Heavy-chain and light-chain substitutions against a DUF1127 domain-containing protein

The target is a DUF1127 domain-containing protein from Rhodobacterales.

Target sequence: MAYYNDVAQRSDLVERILGTAARLFEAAAERRAQQRIYRTTLTELNALSNRELADLGLHRSELKRVAWESAQDVAA

Starting antibody Fv, the first current lead, numbered sequentially along each chain: VH: QVQLVQSGAEVKETGESLNISCKVSGNNVLQSLISWVRQMPGNGLEWMGRILLLFFGKNYRPSFQGHVTISADKSTSTAYLQWRSLKASDTAMYYCARSDLERILRNGGGKQLDIWGQGTMVTVSS VL: EIVMTQSPLTLPVTPGAPASISCRSSQSLLKSNGKNYLDWYLQKPGQSPQLLIYLASKRASGVPDRFSGSGSGTDFTLKISRVEAEDVGVYYCMQSLELFDFGQGTRLEIK

Structure prediction before any mutation:
Amino acid sequence: MAYYNDVAQRSDLVERILGTAARLFEAAAERRAQQRIYRTTLTELNALSNRELADLGLHRSELKRVAWESAQDVAA
Amino acid sequence: QVQLVQSGAEVKETGESLNISCKVSGNNVLQSLISWVRQMPGNGLEWMGRILLLFFGKNYRPSFQGHVTISADKSTSTAYLQWRSLKASDTAMYYCARSDLERILRNGGGKQLDIWGQGTMVTVSS
Amino acid sequence: EIVMTQSPLTLPVTPGAPASISCRSSQSLLKSNGKNYLDWYLQKPGQSPQLLIYLASKRASGVPDRFSGSGSGTDFTLKISRVEAEDVGVYYCMQSLELFDFGQGTRLEIK
Repeated sequence: MAYYNDVAQRSDLVERILGTAARLFEAAAERRAQQRIYRTTLTELNALSNRELADLGLHRSELKRVAWESAQDVAA
Repeated sequence: QVQLVQSGAEVKETGESLNISCKVSGNNVLQSLISWVRQMPGNGLEWMGRILLLFFGKNYRPSFQGHVTISADKSTSTAYLQWRSLKASDTAMYYCARSDLERILRNGGGKQLDIWGQGTMVTVSS
Repeated sequence: EIVMTQSPLTLPVTPGAPASISCRSSQSLLKSNGKNYLDWYLQKPGQSPQLLIYLASKRASGVPDRFSGSGSGTDFTLKISRVEAEDVGVYYCMQSLELFDFGQGTRLEIK
């Protein structure tokens, strides 16, 4: 009886640790994906001429904010 | 699986204000450029302007600038077309349609209007 | 503003026959990246417009392969290899290089 209770308690603790580690891993993966989207979007926006940006209703001074918000939208 | 759902038909009088809406639903909807397109009775399609939902950057066809206002609400992913004072010549079907900013930014990507709303009929009586 | 001119404006076609619609732009739609920013739309009776062709020659998802687009620069063509009853409606070209401009439309009718 005590032996089976010890195994059950260790299993519960291990399961909680693994659950926490999984959540941390997912959060880190999400942040890494957002950073990739941000950098890719910003690179693509910076490659556009000022005229091409104006065609999209954008100004070069705001491209970092646009790229950041774009990365947040995809993650959300 | 983006969808555009427009507000219902409107019957108005000359001089009244009006605000019609286009709600964008689906994934990554804020990366949408939303265009407004007018179709007067028996006539073709006429592009009026567009807005980027993410940042509210917008462009107008010059003939519509000052007559209508295009705006958006990021929290509801909704674009708006507004008149301060309607004219009888504003009687038309109004469509919203979207272009995907992510696709536009890719090398060789197009700006095509790939998804259209169902249309909003606006009737303005004098 | 780029003026888009379609011809013919009305196109009566026998079922099963080919159809061809011309679109001409007042300026070249060919960008330095080698792409032509010309799209085609179909508005069936009582419906919203739907995308058929983008970048002059690429079919949109779900569009039958009897539809094809060709052309470059200022002259573009939409072809339907065998017209079916469901193809009736108004066809519009649209330039997408600098903002948007539609052609005046071509009404395809079954004789």

Every structure and every binding effect described here is computed; none has been measured.

What happens when heavy-chain L54I and N59S enter together? In the current lead, heavy-chain Leu54 rests against target Val66, Glu69 and Ser70, while the side chain of heavy-chain Asn59 hydrogen-bonds to the backbone of target Ala54 and Gly57.

Prediction: this candidate is disfavored by the calculation, and the current lead stays. The model gives no dependable placement for either new residue. Serine is shorter than asparagine, so it may not reach the same backbone groups, but the pair is not separated here.

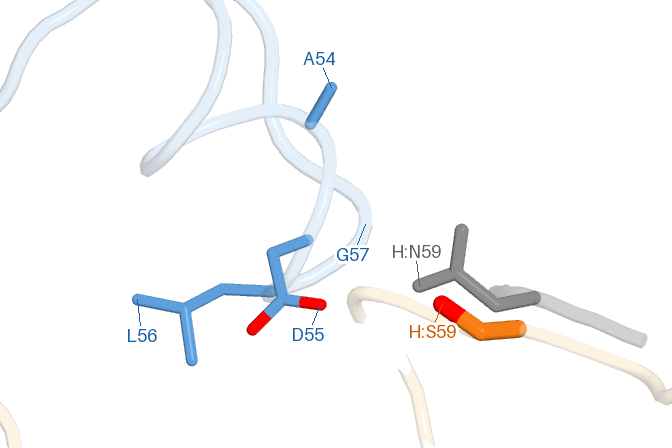
Heavy-chain N59S near target Ala54, Asp55, Leu56 and Gly57, with the old side chain gray, the new one orange and the target's residues blue. Here and below, any dashes link polar atoms that lie close in one sampled model; the text follows the consensus of the predictions, so the two can differ.

How does the current lead respond to heavy-chain F55S with G57V? Heavy-chain Phe55 lies against target Leu58, Glu62, Arg65 and Val66; heavy-chain Gly57 only grazes target Leu56 and Gly57.

Prediction: the candidate is predicted to bind more weakly, so neither substitution is kept. Neither residue is placed reliably, and the contacts cannot say which one matters. Serine offers much less surface than phenylalanine, and valine is bulkier than glycine; either change could contribute.

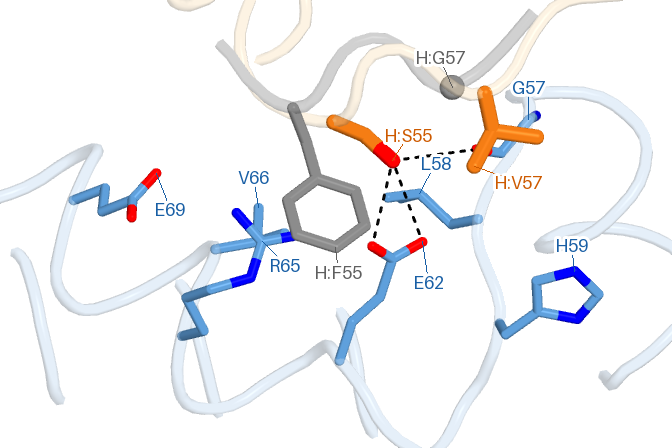
Heavy-chain F55S and G57V near target Gly57, Leu58, His59, Glu62, Arg65, Val66 and Glu69.

Can heavy-chain L33V and F55R be combined with light-chain E98N? Heavy-chain Leu33 makes slight contact with target Leu56, and heavy-chain Phe55 has the broad contact already described. Light-chain Glu98 lies against target Arg51 and forms a salt bridge with it.

Prediction: the combination is predicted to be deleterious, and the current lead is unchanged. None of the three new side chains has a trustworthy position. One likely factor is that asparagine has no charge with which to replace the salt bridge to target Arg51, though the other two substitutions may share the blame.

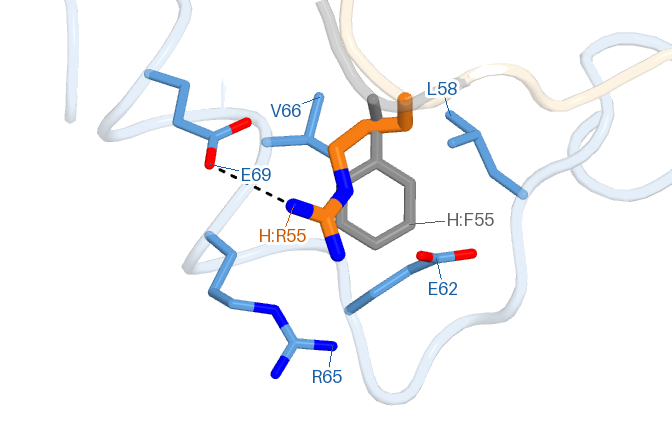
Heavy-chain F55R near target Leu58, Glu62, Arg65, Val66 and Glu69.

What do heavy-chain L52F, light-chain L97S and light-chain E98L do as a set? Heavy-chain Leu52 sits against target Leu58, light-chain Leu97 lightly meets target Asp55, and light-chain Glu98 pairs with target Arg51.

Prediction: this set is expected to reduce affinity, and the current lead remains. The modelled positions of the new residues are too uncertain to interpret in detail. Leucine at light-chain position 98 cannot form a salt bridge, which plausibly hurts, but the effects of the three substitutions remain mixed.

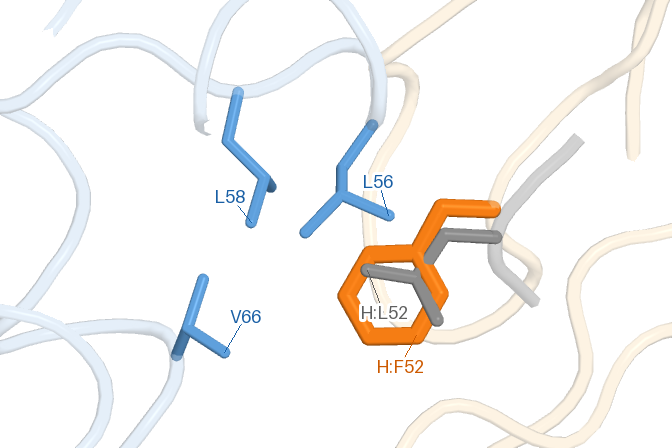
Heavy-chain L52F near target Leu56, Leu58 and Val66.

Does the interface notice heavy-chain L30A together with light-chain L99Q? Heavy-chain Leu30 rests on target Asp73, and light-chain Leu99 uses its backbone to hydrogen-bond to target Asp55.

Prediction: the candidate is predicted to be neutral, and it is not carried forward. Heavy-chain Ala30 keeps only a faint touch on target Asp73, while light-chain Gln99 keeps the backbone hydrogen bond. That bond probably survives because it does not depend on the side chain. Nearby, heavy-chain Leu33 gains contact with target Leu56, and heavy-chain Asn59 exchanges its bonds to target Ala54 and Gly57 for one to the backbone of target Asp55.

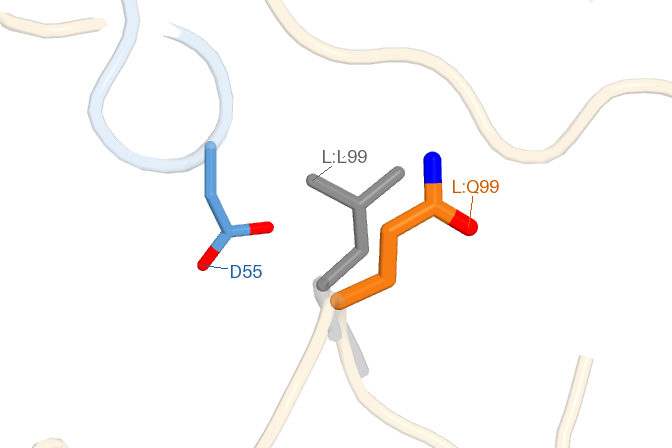
Light-chain L99Q near target Asp55.

What follows from heavy-chain F55N with light-chain L99G? The starting residues are the large aromatic Phe55, spread over target Leu58, Glu62, Arg65 and Val66, and light-chain Leu99, bonded through its backbone to target Asp55.

Prediction: the pair is predicted to bind better, and both substitutions join the current lead. Heavy-chain Asn55 now hydrogen-bonds to the backbone of target Gly57 and to target Glu62, and light-chain Gly99 retains its backbone bond. A polar side chain that can hydrogen-bond may suit this spot, although the gain belongs to the pair.

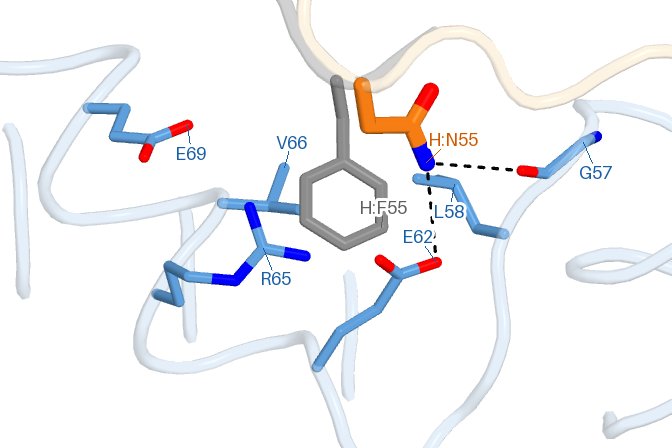
Heavy-chain F55N near target Gly57, Leu58, Glu62, Arg65, Val66 and Glu69.

How do heavy-chain N28G, V29T and E102R perform together? In the current lead, all three old residues have only marginal contact: Asn28 with target Asp73 and Val74, Val29 with target Asp73, and Glu102 with target Val74.

Prediction: the trio is favored by the calculation, and all three substitutions are carried forward. Heavy-chain Arg102 hydrogen-bonds to target Thr41 and Ser70 and also rests on target Val74. Heavy-chain Thr29 forms a backbone hydrogen bond to target Asp73, while Gly28 still just touches that residue. The long, polar arginine plausibly helps by reaching more of the target, but no candidate tests it alone.

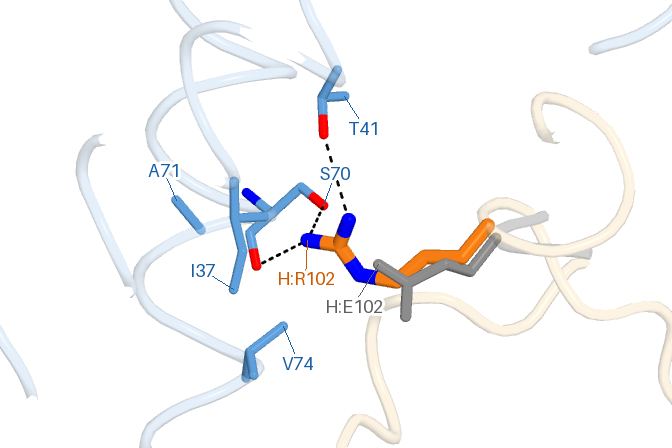
Heavy-chain E102R near target Ile37, Thr41, Ser70, Ala71 and Val74.

What if heavy-chain G28N, Q31L and N55F are introduced at once? Gly28 touches target Asp73 lightly, Gln31 hydrogen-bonds to target Ser70 and Asp73, and Asn55 hydrogen-bonds to target Glu62 and the backbone of target Gly57.

Prediction: the candidate is predicted to bind much more weakly, so the current lead holds. Heavy-chain Leu31 still lies against target Ser70, and Phe55 covers target Glu62, Arg65 and Val66, but neither side chain can hydrogen-bond. That loss is a reasonable explanation for the large drop, without dividing it among the three. The backbone bond from heavy-chain Leu30 to target Asp73 also disappears.

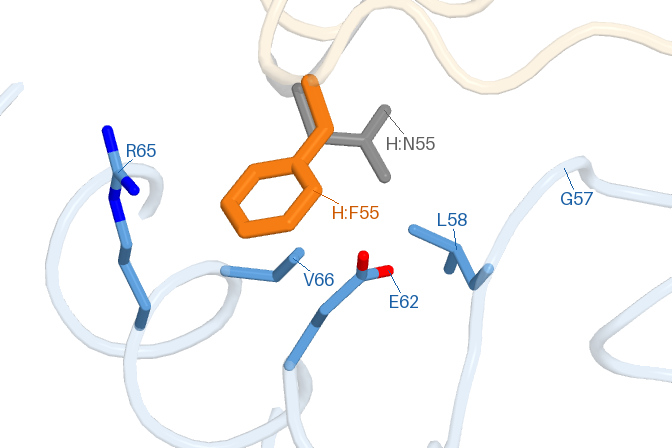
Heavy-chain N55F near target Gly57, Leu58, Glu62, Arg65 and Val66.

Do heavy-chain G28N, heavy-chain L33Y and light-chain G99L work as a group? Heavy-chain Gly28 and Leu33 make minor contacts with target Asp73 and Leu56, respectively, while light-chain Gly99 bonds through its backbone to target Asp55.

Prediction: the group is predicted to bind worse and is set aside. There are gains: heavy-chain Asn28 lies on target Asp73 and Val74, and Tyr33 both covers target Leu56 and hydrogen-bonds to its backbone. However, the salt bridges from heavy-chain Arg50 and Lys111 to target Asp55 are lost, as is the backbone bond at light-chain position 99. Losing those opposite-charge pairs probably outweighs the new contacts.

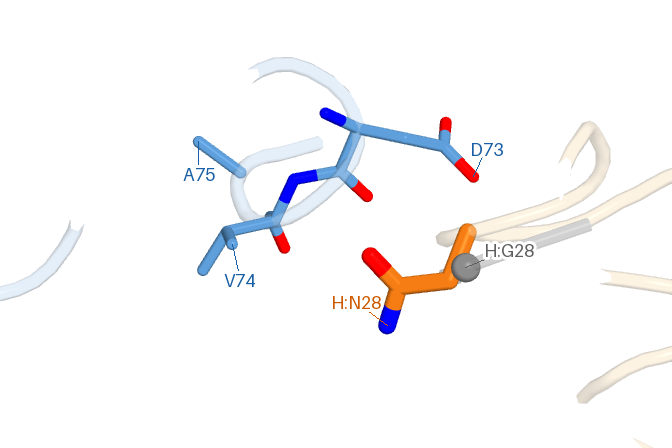
Heavy-chain G28N near target Asp73, Val74 and Ala75.

Where do heavy-chain L54I and N55I, joined by light-chain G99L, leave the current lead? Heavy-chain Leu54 lies against target Glu69 and Ser70, Asn55 bonds to target Glu62 and the backbone of Gly57, and light-chain Gly99 bonds through its backbone to target Asp55.

Prediction: no clear change is expected in affinity, and the substitutions are not adopted. Heavy-chain Ile54 keeps its predecessor's contacts, and light-chain Leu99 keeps the backbone bond. Heavy-chain Ile55 gives up hydrogen bonds but gains nonpolar contact with target Arg65 and Val66, a possible compensation.

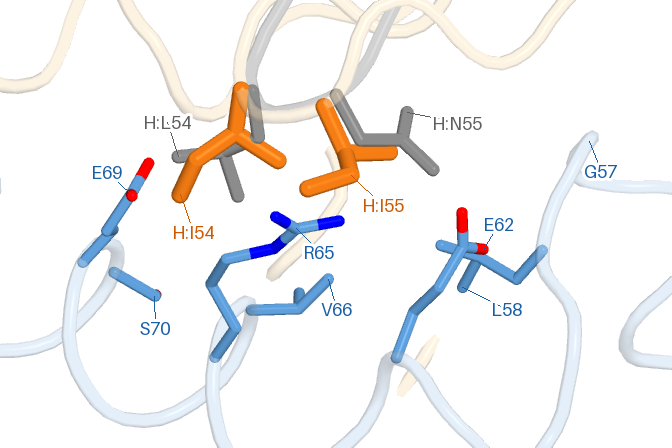
Heavy-chain L54I and N55I near target Gly57, Leu58, Glu62, Arg65, Val66, Glu69 and Ser70.

Is added charge tolerated through heavy-chain N55D and G57E with light-chain G99K? Heavy-chain Asn55 has its two hydrogen bonds, heavy-chain Gly57 slightly touches target Gly57, and light-chain Gly99 makes its backbone bond to target Asp55.

Prediction: the candidate is strongly disfavored by the calculation, and the current lead stands. No new side chain can be located with confidence. Aspartate at heavy-chain position 55 would bring negative charge near target Glu62, a likely source of repulsion, but the model cannot isolate its share.

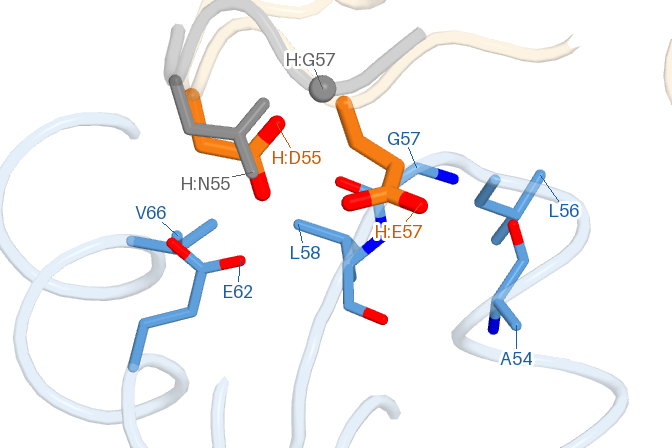
Heavy-chain N55D and G57E laid onto the earlier design's pose, near target Ala54, Leu56, Gly57, Leu58, Glu62 and Val66.

What is the effect of heavy-chain L54I and F56L plus light-chain K31H? Heavy-chain Leu54 contacts target Glu69 and Ser70, Phe56 has no steady target contact, and light-chain Lys31 forms a salt bridge with target Glu52.

Prediction: the candidate is expected to enhance affinity, and all three substitutions enter the current lead. Heavy-chain Ile54 lies on target Val66 as well as Glu69 and Ser70, light-chain His31 hydrogen-bonds to target Glu52, and heavy-chain Asn59 regains its bond to the backbone of target Gly57. Leu56 remains without steady contact. Isoleucine preserves a nonpolar surface beside target Val66, which may help, but these small contact changes do not fully explain the gain.

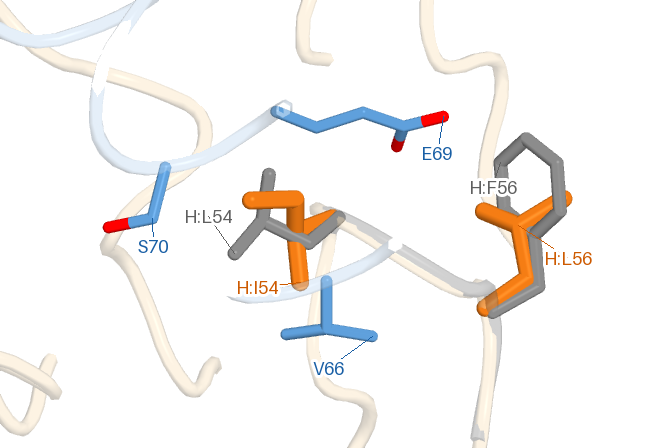
Heavy-chain L54I and F56L near target Val66, Glu69 and Ser70.

Can heavy-chain T29N and I54H be paired with light-chain E98D? Heavy-chain Thr29 lightly touches target Asp73, Ile54 covers target Val66, Glu69 and Ser70, and light-chain Glu98 forms its salt bridge with target Arg51.

Prediction: the candidate is predicted to be highly deleterious, and nothing is carried forward. Heavy-chain His54 gains hydrogen bonds to target Arg65 and Glu69, and light-chain Asp98 preserves the salt bridge. Yet Asp98 also sits close to the like-charged target Asp55, a plausible penalty. Heavy-chain Asn29 has no steady contact, and heavy-chain Gln31 loses its hydrogen bonds to target Ser70.

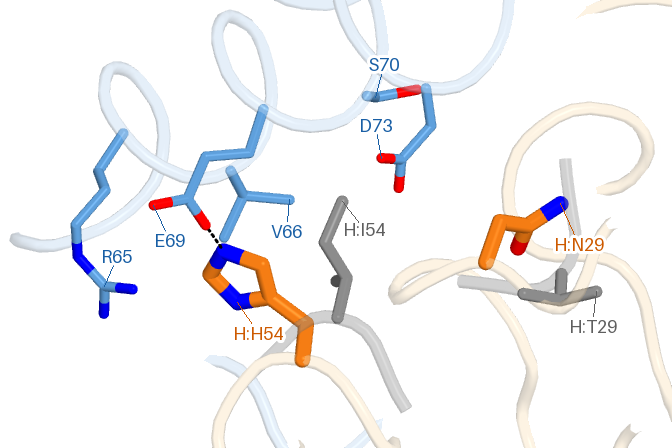
Heavy-chain T29N and I54H near target Arg65, Val66, Glu69, Ser70 and Asp73.

How do heavy-chain G28D, I54S and N59D fare in the same candidate? Gly28 brushes target Asp73, Ile54 makes its nonpolar contact around target Val66, and the Asn59 side chain bonds to the backbone of target Ala54 and Gly57.

Prediction: affinity is expected to be greatly reduced, and the current lead is retained. The new residues have no reliable modelled placement. Aspartates at heavy-chain positions 28 and 59 would add negative charge near target Asp73 and Asp55, so repulsion is a likely contributor; the loss of nonpolar Ile54 may matter too.

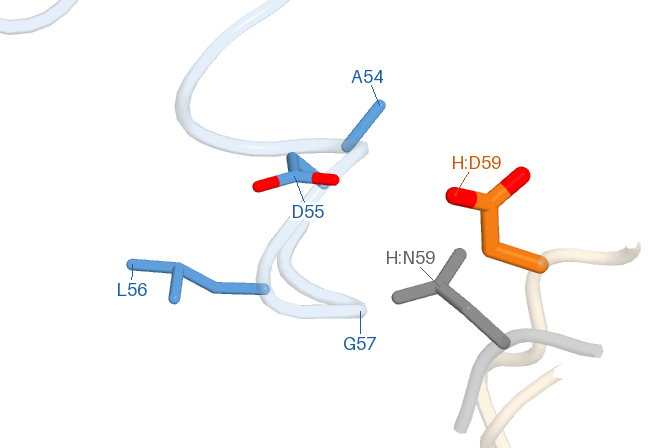
Heavy-chain N59D near target Ala54, Asp55, Leu56 and Gly57.

What do heavy-chain L33Y, G57Y and R106H bring to the interface? Their predecessors all make slight contacts: Leu33 with target Leu56, Gly57 with target Gly57, and Arg106 with target Glu44.

Prediction: the candidate is predicted to bind far worse, leaving the current lead in place. Heavy-chain Tyr33 covers target Leu56 and hydrogen-bonds to its backbone, Tyr57 lies against target Gly57, and His106 still only touches target Glu44. Meanwhile, heavy-chain Gln31 loses hydrogen bonds to target Asp73 and to the backbone of target Ser70. The added aromatic bulk may disturb the fit, at a cost greater than its local contacts repay.

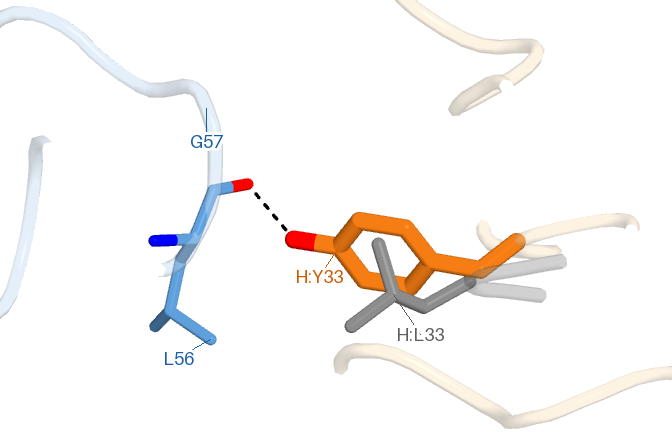
Heavy-chain L33Y near target Leu56 and Gly57.

Will heavy-chain Q31E, R50K and L52Y preserve the interface? Gln31 hydrogen-bonds to target Ser70 and Asp73, Arg50 forms a salt bridge and a backbone-directed hydrogen bond with target Asp55, and Leu52 rests on target Leu58.

Prediction: the trio is heavily disfavored by the calculation, and it is not adopted. Heavy-chain Lys50 reproduces both interactions of Arg50, and Tyr52 still meets target Leu58. Glu31 keeps a hydrogen bond to target Ser70 but places a negative charge near target Asp73, so repulsion is the clearest suspect. Heavy-chain Asn59 also loses its bond to the backbone of target Gly57.

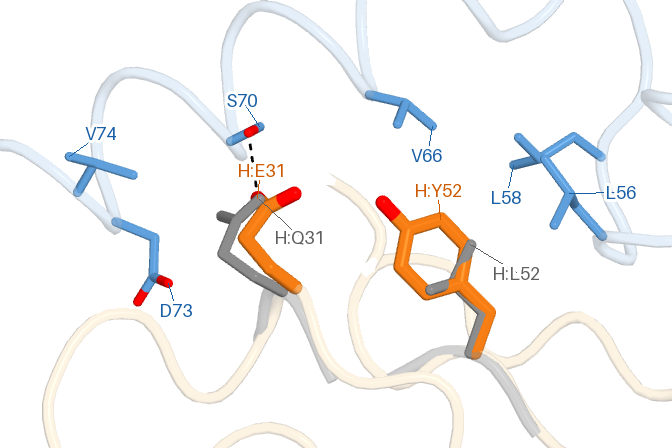
Heavy-chain Q31E and L52Y near target Leu56, Leu58, Val66, Ser70, Asp73 and Val74.

The overall best is therefore the lead carrying heavy-chain N28G, V29T, L54I, F55N, F56L and E102R, with light-chain K31H and L99G. It is predicted to bind much more tightly than the starting design.

Final design: VH: QVQLVQSGAEVKETGESLNISCKVSGNGTLQSLISWVRQMPGNGLEWMGRILLINLGKNYRPSFQGHVTISADKSTSTAYLQWRSLKASDTAMYYCARSDLRRILRNGGGKQLDIWGQGTMVTVSS VL: EIVMTQSPLTLPVTPGAPASISCRSSQSLLHSNGKNYLDWYLQKPGQSPQLLIYLASKRASGVPDRFSGSGSGTDFTLKISRVEAEDVGVYYCMQSLEGFDFGQGTRLEIK

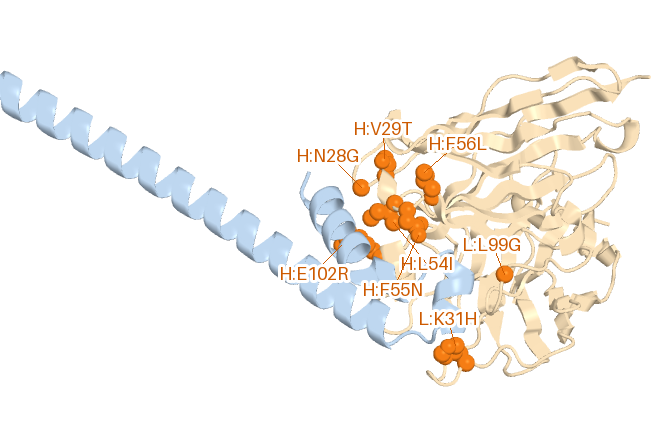
The whole final complex, with the target pale blue, the binder pale orange and the side chains that differ from the start shown as orange spheres.

What does this target want from a binder? The predictions favor polar and charged partners around a small nonpolar core. At heavy-chain position 31, glutamine suits target Ser70 and Asp73; the candidates with leucine or glutamate there both fare much worse. At position 59, asparagine reaches the target backbone, and neither serine nor aspartate appears in a favored candidate. Heavy-chain Arg50 and Lys111 supply positive charge to target Asp55, while light-chain Glu98 supplies negative charge to target Arg51. Even the shorter aspartate at position 98 belongs to a poor candidate.

Heavy-chain position 54 favors a nonpolar side chain: isoleucine appears in the best design, whereas histidine and serine appear in strongly disfavored ones. Position 55 accepts asparagine, and isoleucine is neutral in its one combination; serine, arginine and aspartate lack support. Leucines at positions 52, 104 and 105 provide further nonpolar contact, though the last two are never varied. Arginine at position 102 belongs to a favored trio and contacts target Val74 in the final model. Light-chain position 99 works mainly through its backbone, so glycine, leucine and glutamine can all keep that bond, though not in every candidate.

The predictions advise against extra negative charge near target Asp55, Glu62 or Asp73, and against bulk at heavy-chain positions 33 and 57. Since the substitutions always arrive in groups, these are preferences to test singly, not settled rules.